# Substitutions in a nanobody modelled against a HIT family protein

The target was a HIT family protein from Spirochaetota: METIFTKIRDGAIPSVKLHQDELCFVILDINPVNKGHALVISNEPYPTLADCPVETLAHMMDVVQRTDAKLREVLSCEATNIVINNGEASGQEVALLHIHVIPRHRGDQKHIHLTKEQYAEGEMARLGTTLEF

The starting nanobody, numbered sequentially rather than by an antibody scheme, was: QVQLVESGGGLVQPGGSLRLSCAASGIDFSGYFVGWYRQAPGKQRELVARSYFGDATEYADSVKGRFTISRDNDKSTVYLQMNSLKPEDTAVYYCNISSYSDSLFNSKNSWGQGTQVTVSS

Predicted structure:
């Protein structure tokens, strides 16, 4: 499957790569939430988290951890958001697994504003019974 | 609100040239991929040319060597220079802004209204 991320992986489209190995690569997002916003992207075109082998996910999370450490060291950021959007309904624009690593600074005014739902009486417990695994 | 306005379409003879322009407002143009697509009657919209950040570009095989995309980030404008036009280039041409960033983080994928290009003898 050819996507914009596979083209970036193969060097057909320019990027700023921070890392590349046998399983994944890391680039800077061109529309960063904050400067240093990175993407950890699987080499194989797995559409979402669920499609990715567990061993590959474990490796990618190690790379996420190293990316987080590098951002904190270089940018002196106080925190990070680690986000995976899995599927179009969640806002995933490219159907190839990518993990956002977003540096955060106190007072940076970067807010995710989401409306909330409420459970009816007993609904949460009933749903919990069906979701247990 | 992002708005894209195309101009420069028209009627031209085979072998002729046209230059399309697309002016963008409501967006920082430099942070996006910008491109031109076209749609002939009864056909799917297809990529014609795309400008990535830096000097990198992509062209459909059918237009390589004849069309040139360029952009002016300071003016938020993208251009398509079309030379050696052929009847099969007849289509409505659309400007597009896109990114590989996820829409949860306010990235945009936007289209203009289209401009007609007709190549006829």
């Amino acid at each position: 499957m050819e996507t914009i991320f596979t083209k970036i992986r193969d060097g057909a489209i320019p990027s700023v790569k921070l890392h590349q190995d046998e399983l994944c690569f890391v680039i800077l997002d061109i529309n960063p939430v904050n400067k240093g916003h990175a993407l950890v992207i699987s080499n194989e075109p797995y559409p979402t988290l669920a499609d990715c082998p567990v061993e590959t996910l474990a490796h990618m999370m190690d790379v996420v951890q190293r990316t987080d450490a590098k951002l904190r060291e270089v940018l002196s950021c106080e925190a990070t958001n680690i986000v995976i959007n899995n599927g179009e309904a969640s806002g995933q624009e490219v159907a190839l697994l990518h993990i956002h690593v977003i540096p955060r600074h106190r007072g940076d005014q970067k807010h995710i504003h989401l409306t909330k739902e409420q459970y009816a009486e007993g609904e949460m417990a009933r749903l919990g019974t069906t979701l247990e695994f | 609100q992002v708005q894209l306005v195309e101009s420069g379409g028209g009627l031209v003879q085979p072998g002729g040239s046209l230059r399309l322009s697309c002016a963008a407002s409501g967006i920082d143009f430099s942070g996006y991929f910008v491109g031109w697509y076209r749609q002939a009657p009864g056909k799917q919209r297809e990529l014609v040319a795309r400008s990535y950040f830096g000097d990198a570009t992509e062209y459909a095989d059918s237009v390589k060597g004849r069309f040139t995309i360029s952009r002016d980030n300071d003016k938020s404008t993208v251009y398509l220079q079309m030379n050696s036009l052929k009847p099969e280039d007849t289509a409505v041409y659309y400007c597009n802004i896109s990114s590989y960033s996820d829409s949860l983080f306010n990235s945009k994928n936007s289209w203009g209204q289209g401009t007609q290009v007709t190549v006829s003898s």

All structures and effects below came from a prediction model, not from measurement, and real binding may differ.

## Y52F + S99V + S101V

The first variant removed hydroxyl groups from Y52 in CDR2 and S99 and S101 in CDR3. Their contacts were unknown, because the model could not reliably place the starting nanobody on the target. The calculation disfavored this more hydrophobic variant, which also lacked a defined pose.

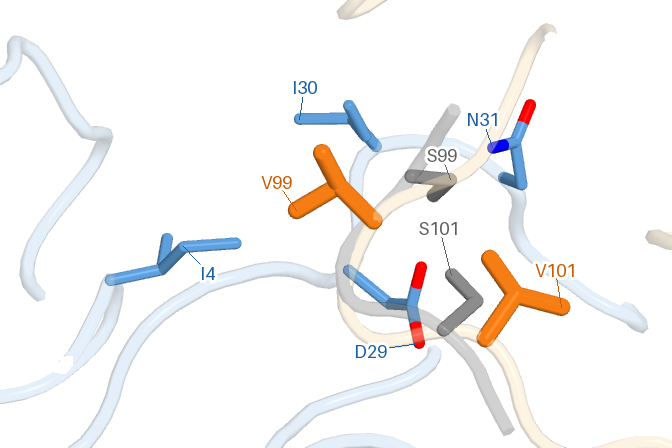
S99V and S101V near target I4, D29, I30 and N31, with old side chains gray, new ones orange and target residues blue. The close-ups each come from a single predicted structure, whose polar contacts are dashed; the text counts only contacts that most of the models share.

## S103T

S103T added a methyl branch to a CDR3 serine with no established partner. The variant was a poorer predicted binder, and its placement was too uncertain to suggest why.

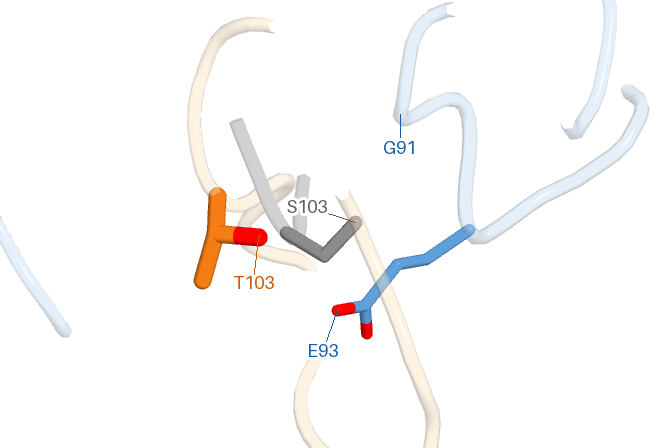
S103T with target G91 and E93.

## G31N

In CDR1 of the unplaced starting sequence, flexible G31 became an asparagine. The substitution was predicted to be harmless, but it produced no dependable pose.

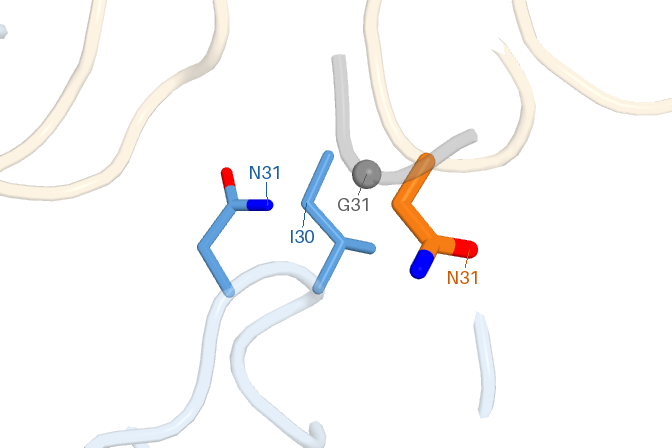
G31N with target I30 and N31.

## S99D

S99D put a negative charge on a CDR3 position whose partners were unknown. The modelled interaction was essentially unchanged, and the binding mode stayed unresolved.

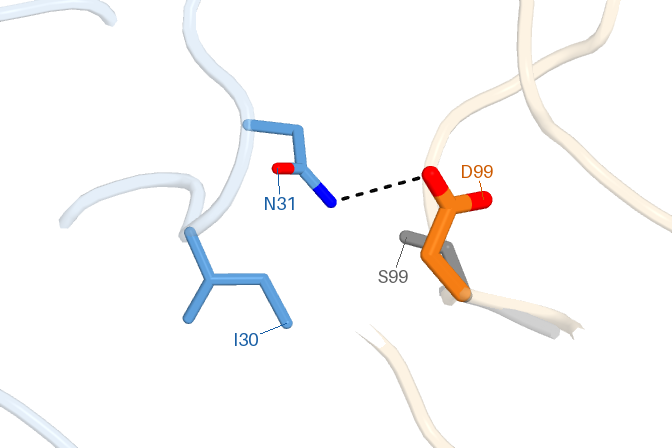
S99D with target I30 and N31.

## S99I + D102N + S103G

Still without contacts to judge by, this variant made CDR3 position 99 hydrophobic, neutralized D102 and removed the side chain of S103. By the model, it was less likely to bind. No reliable pose emerged to show which substitution was responsible.

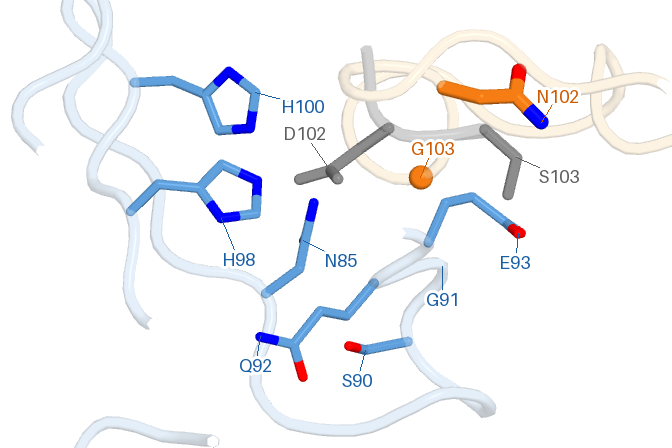
D102N and S103G with target residues including N85, G91, E93, H98 and H100.

## F53W + K108P

F53 in CDR2 gained a larger ring and K108 in CDR3 became a rigid proline; neither had known contacts. The calculation was indifferent to the pair, and the nanobody remained unplaced.

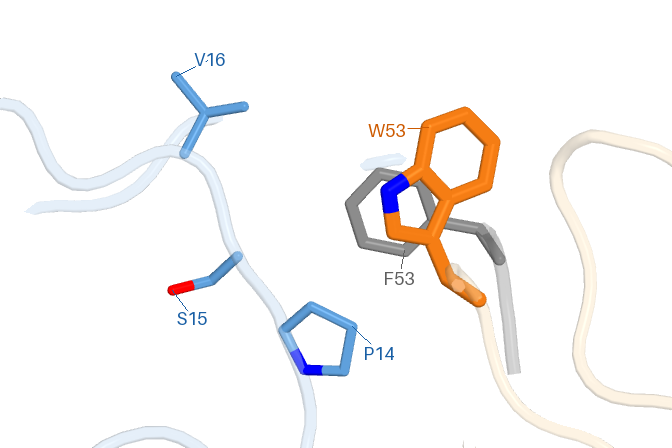
F53W with target P14, S15 and V16.

## S101D + S103D

Aspartates replaced the unplaced serines flanking binder D102. The pair was predicted to be harmful. Three consecutive acids may have been unfavorable, although no trustworthy structure supported that reading.

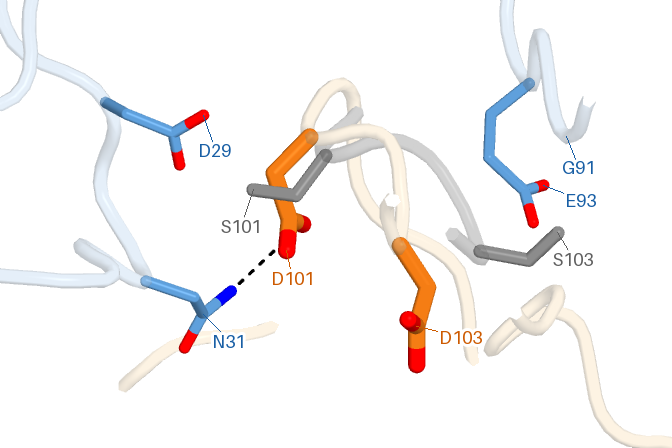
S101D and S103D with target D29, N31, G91 and E93.

## A56L + L104I

A56 in CDR2 was enlarged and the branch of L104 in CDR3 moved toward the backbone, again without known partners. The modelled interaction got weaker, and the pose remained uncertain.

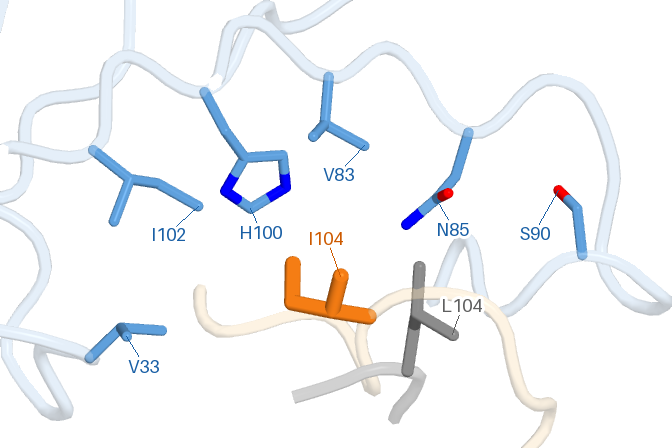
L104I with target residues including V33, V83, N85 and I102.

## L104I

L104I was then made alone in the unplaced starting sequence. It was predicted to be neutral and gave no defined pose, which suggested that A56L had caused the preceding loss.

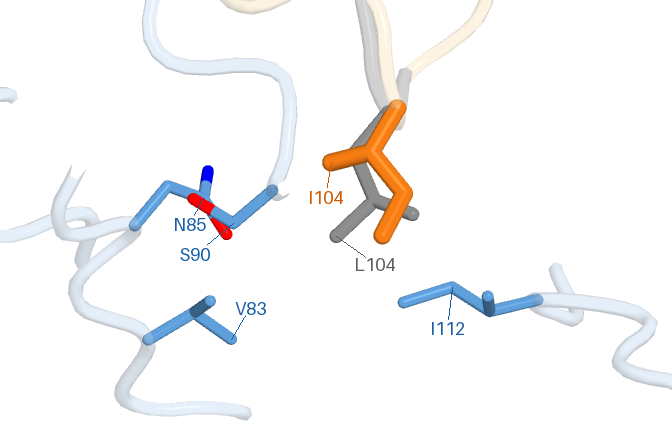
L104I with target V83, N85, S90 and I112.

## V34A + F53W + S99D

This variant shortened V34 in CDR1 and combined it with F53W and S99D, all at positions without assigned contacts. It was more likely to bind, by the model, and became the parent sequence.

The nanobody now had a defined pose. Its W53 lay against target I13, P14 and I30 and hydrogen-bonded to the P14 backbone, plausibly because an indole offers both a broad hydrophobic face and an NH donor. Binder D99 only grazed target N31, and A34 had no consistent partner. F53W and S99D had each appeared in neutral variants, so V34A or the combination may have mattered, but no substitution could be credited alone.

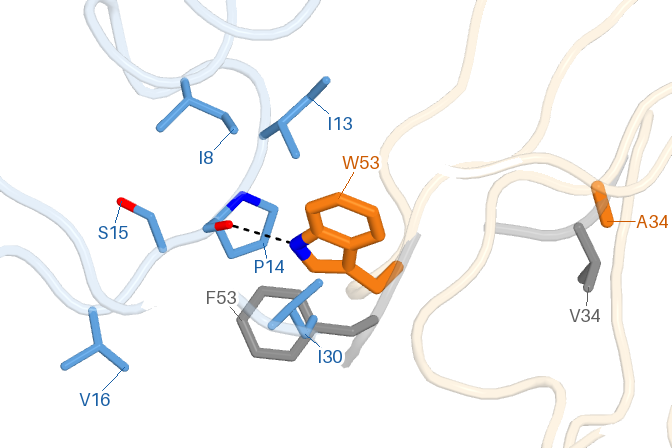
F53W and V34A with target residues including I8, I13, P14 and I30.

## G31N

G31N was repeated in the new parent sequence, where the glycine backbone hydrogen-bonded to target N31. The substitution was predicted to be helpful and was carried forward. The asparagine kept that bond and added packing against target I30. Its earlier neutrality suggested that this contact was useful only once the nanobody had a settled pose.

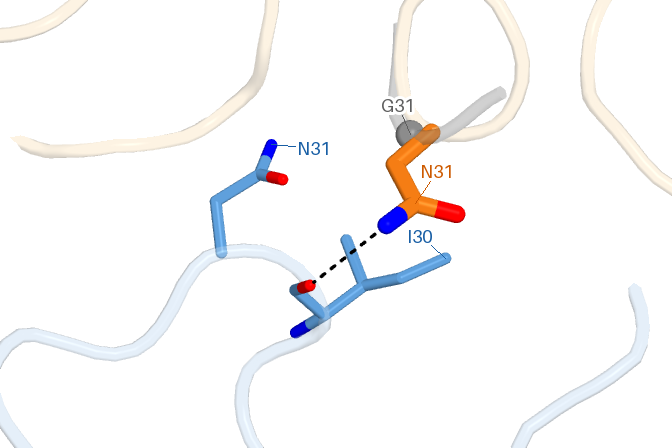
G31N beside target I30 and N31.

## L104I

Binder L104 made only glancing contact with target V83, N85 and I112 when it was again changed to isoleucine. Predicted binding stayed about level, and the parent sequence was retained. I104 rested against target N85, apparently an even exchange for the looser contacts.

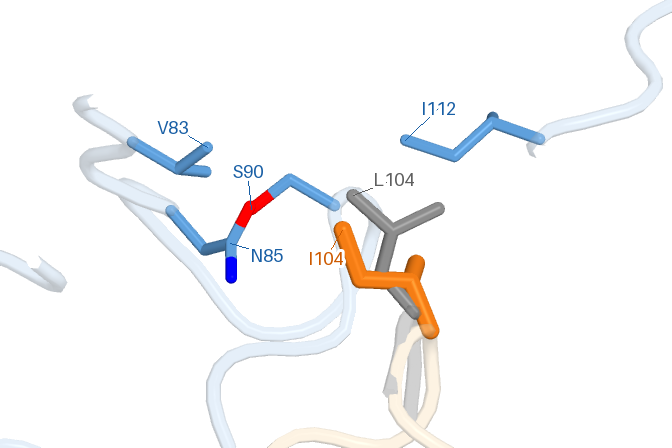
L104I beside target V83, N85, S90 and I112.

## K108P

K108P replaced a CDR3 lysine that had no persistent contact with the target. The calculation disfavored it. The proline had no steady partner either, but binder S101 gained a hydrogen bond to target D29, while binder E58 lost its salt bridge to target K7. Constraining the loop may have shifted the wider interface.

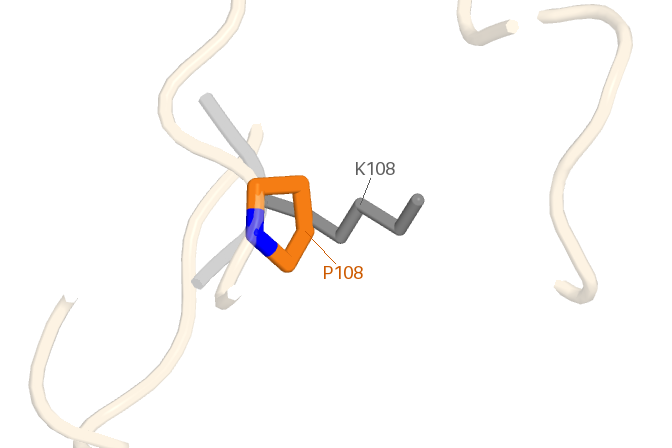
K108P, with no target residue near enough to be drawn.

## A56L

Binder A56, which sat against target I13, was changed to leucine. The modelled interaction got much weaker, and the defined pose was lost. Leucine was probably too bulky for this spot, consistent with the earlier result for A56L + L104I.

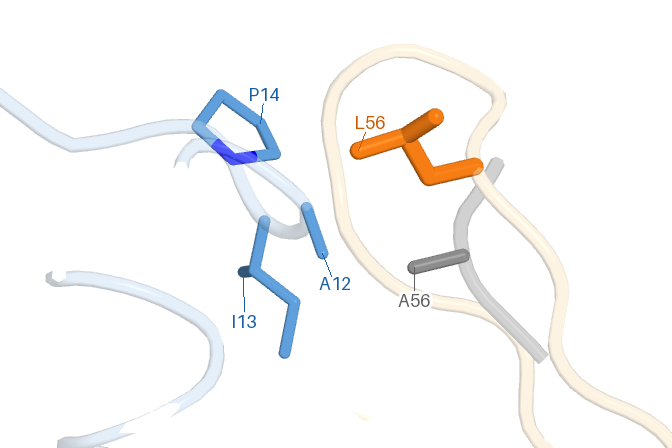
A56L with target A12, I13 and P14.

## Y52T + G54T + S101Y

Of the binder residues replaced here, Y52 packed against target I4 and I13 and hydrogen-bonded to K7. G54 brushed target P14, and S101 lightly touched target D29, N31 and E93. The variant was a far poorer predicted binder and could no longer be placed reliably. Loss of the Y52 ring was a plausible cause, but crowding at position 54 or 101 could not be excluded.

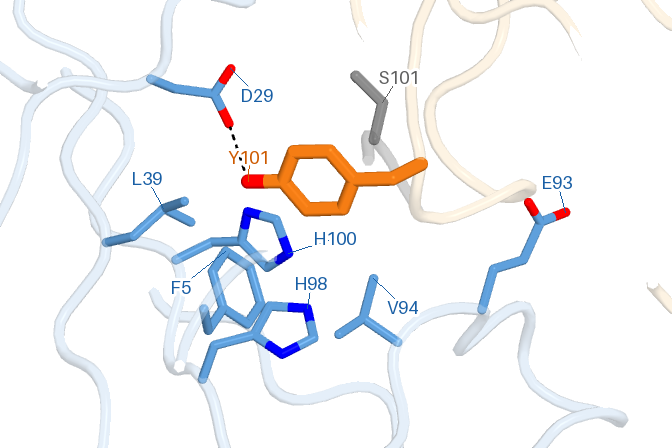
S101Y with target residues including F5, D29, E93, H98 and H100.

## S101G

S101G removed the small side chain that lay at the edge of target D29, N31 and E93. It was predicted to be harmful. Glycine retained only a faint contact with E93, so the serine may have contributed through weak polar contacts or by limiting loop flexibility.

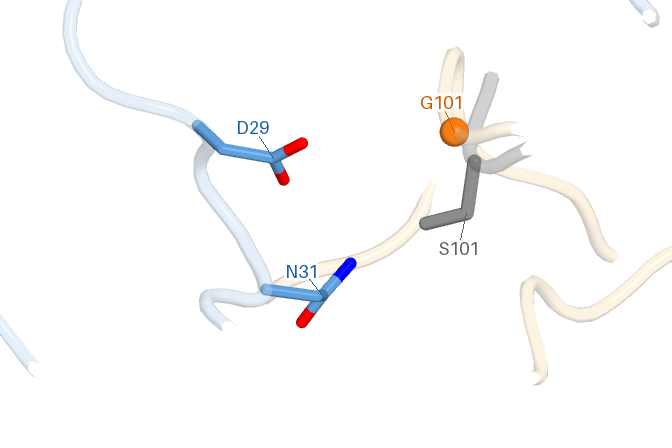
S101G with target D29 and N31.

## F33I

In CDR1, F33 packed against target I4 and was exchanged for isoleucine. The calculation favored this variant, which became the parent sequence. I33 met the same residue, so the contacts did not explain the gain; a smaller aliphatic side chain may simply have fitted better.

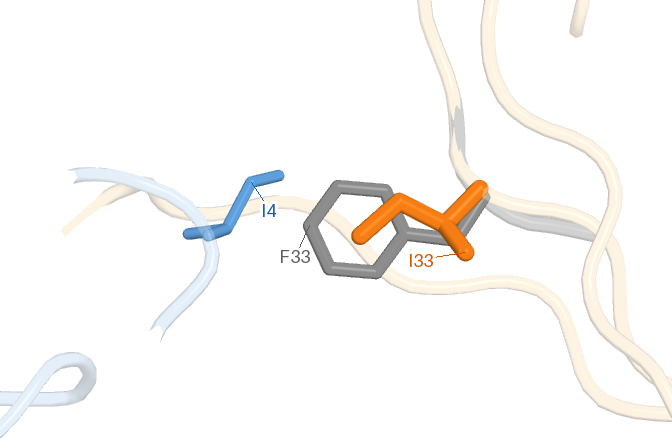
F33I with target I4.

## G54E + S103R

Binder G54 barely reached target P14, and S103 was joined to target G91 by a hydrogen bond between their backbones. With glutamate and arginine in their places, the modelled interaction got stronger, and both were kept.

Binder E54 now packed against P14. R103 preserved the backbone bond, formed salt bridges with target E88 and E93, hydrogen-bonded to the E88 backbone and lay along G91 and E93. Binder A56 lost its contact with target I13. A long cation appeared to suit this acidic patch, in keeping with the poorer results for variants carrying threonine, glycine or aspartate at 103, although neither substitution was tested alone.

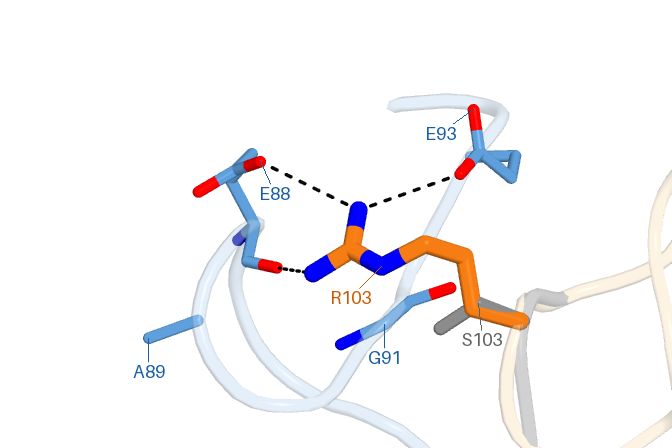
S103R with target E88, A89, G91 and E93.

## The final design and the target's preferences

The best design carried G31N + F33I + V34A + F53W + G54E + S99D + S103R. It had a confidently modelled interface and was a far better predicted binder than the starting nanobody.

Its sequence was: QVQLVESGGGLVQPGGSLRLSCAASGIDFSNYIAGWYRQAPGKQRELVARSYWEDATEYADSVKGRFTISRDNDKSTVYLQMNSLKPEDTAVYYCNISDYSDRLFNSKNSWGQGTQVTVSS

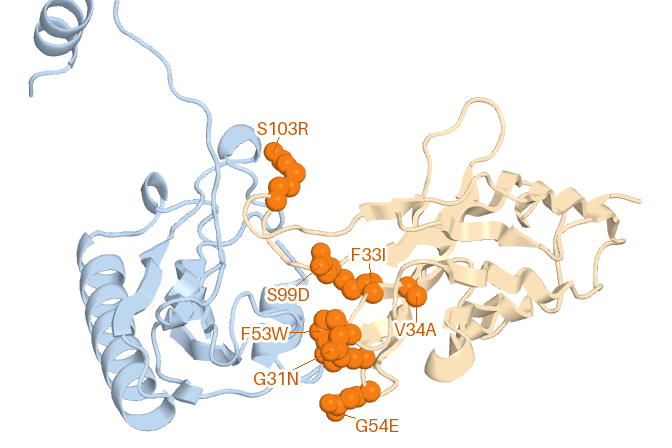
The final complex, with the target pale blue, the binder pale orange and side chains that differ from the start as orange spheres.

The predictions favored hydrophobic coverage of target I4, I13, P14 and I30, supplied by an aliphatic residue at binder position 33 and aromatics at 52 and 53. Binder N31 and E54 added packing at the margins, and Y32 rested on target N31. Two unvaried CDR3 aromatics also carried the interface: Y100 lay among target I4, F5, I8, D29, I30 and L39 and bonded to the I30 backbone, while F105 covered target V33, V83, H100 and I102.

The polar sites were matched by complementary groups. Binder D102 hydrogen-bonded to target N85, H98 and H100, R103 paired with target E88 and E93, and E58 paired with target K7. Binder R50 remained near that lysine, a possible repulsion that was never tested.

The calculations favored keeping alanine at binder position 56 and serine at 101, and tolerated leucine or isoleucine at 104. They argued against leucine at 56, glycine at 101 and proline at 108 and, less certainly because other substitutions accompanied them, against removing the ring at 52, neutralizing D102 or adding acids on either side of it.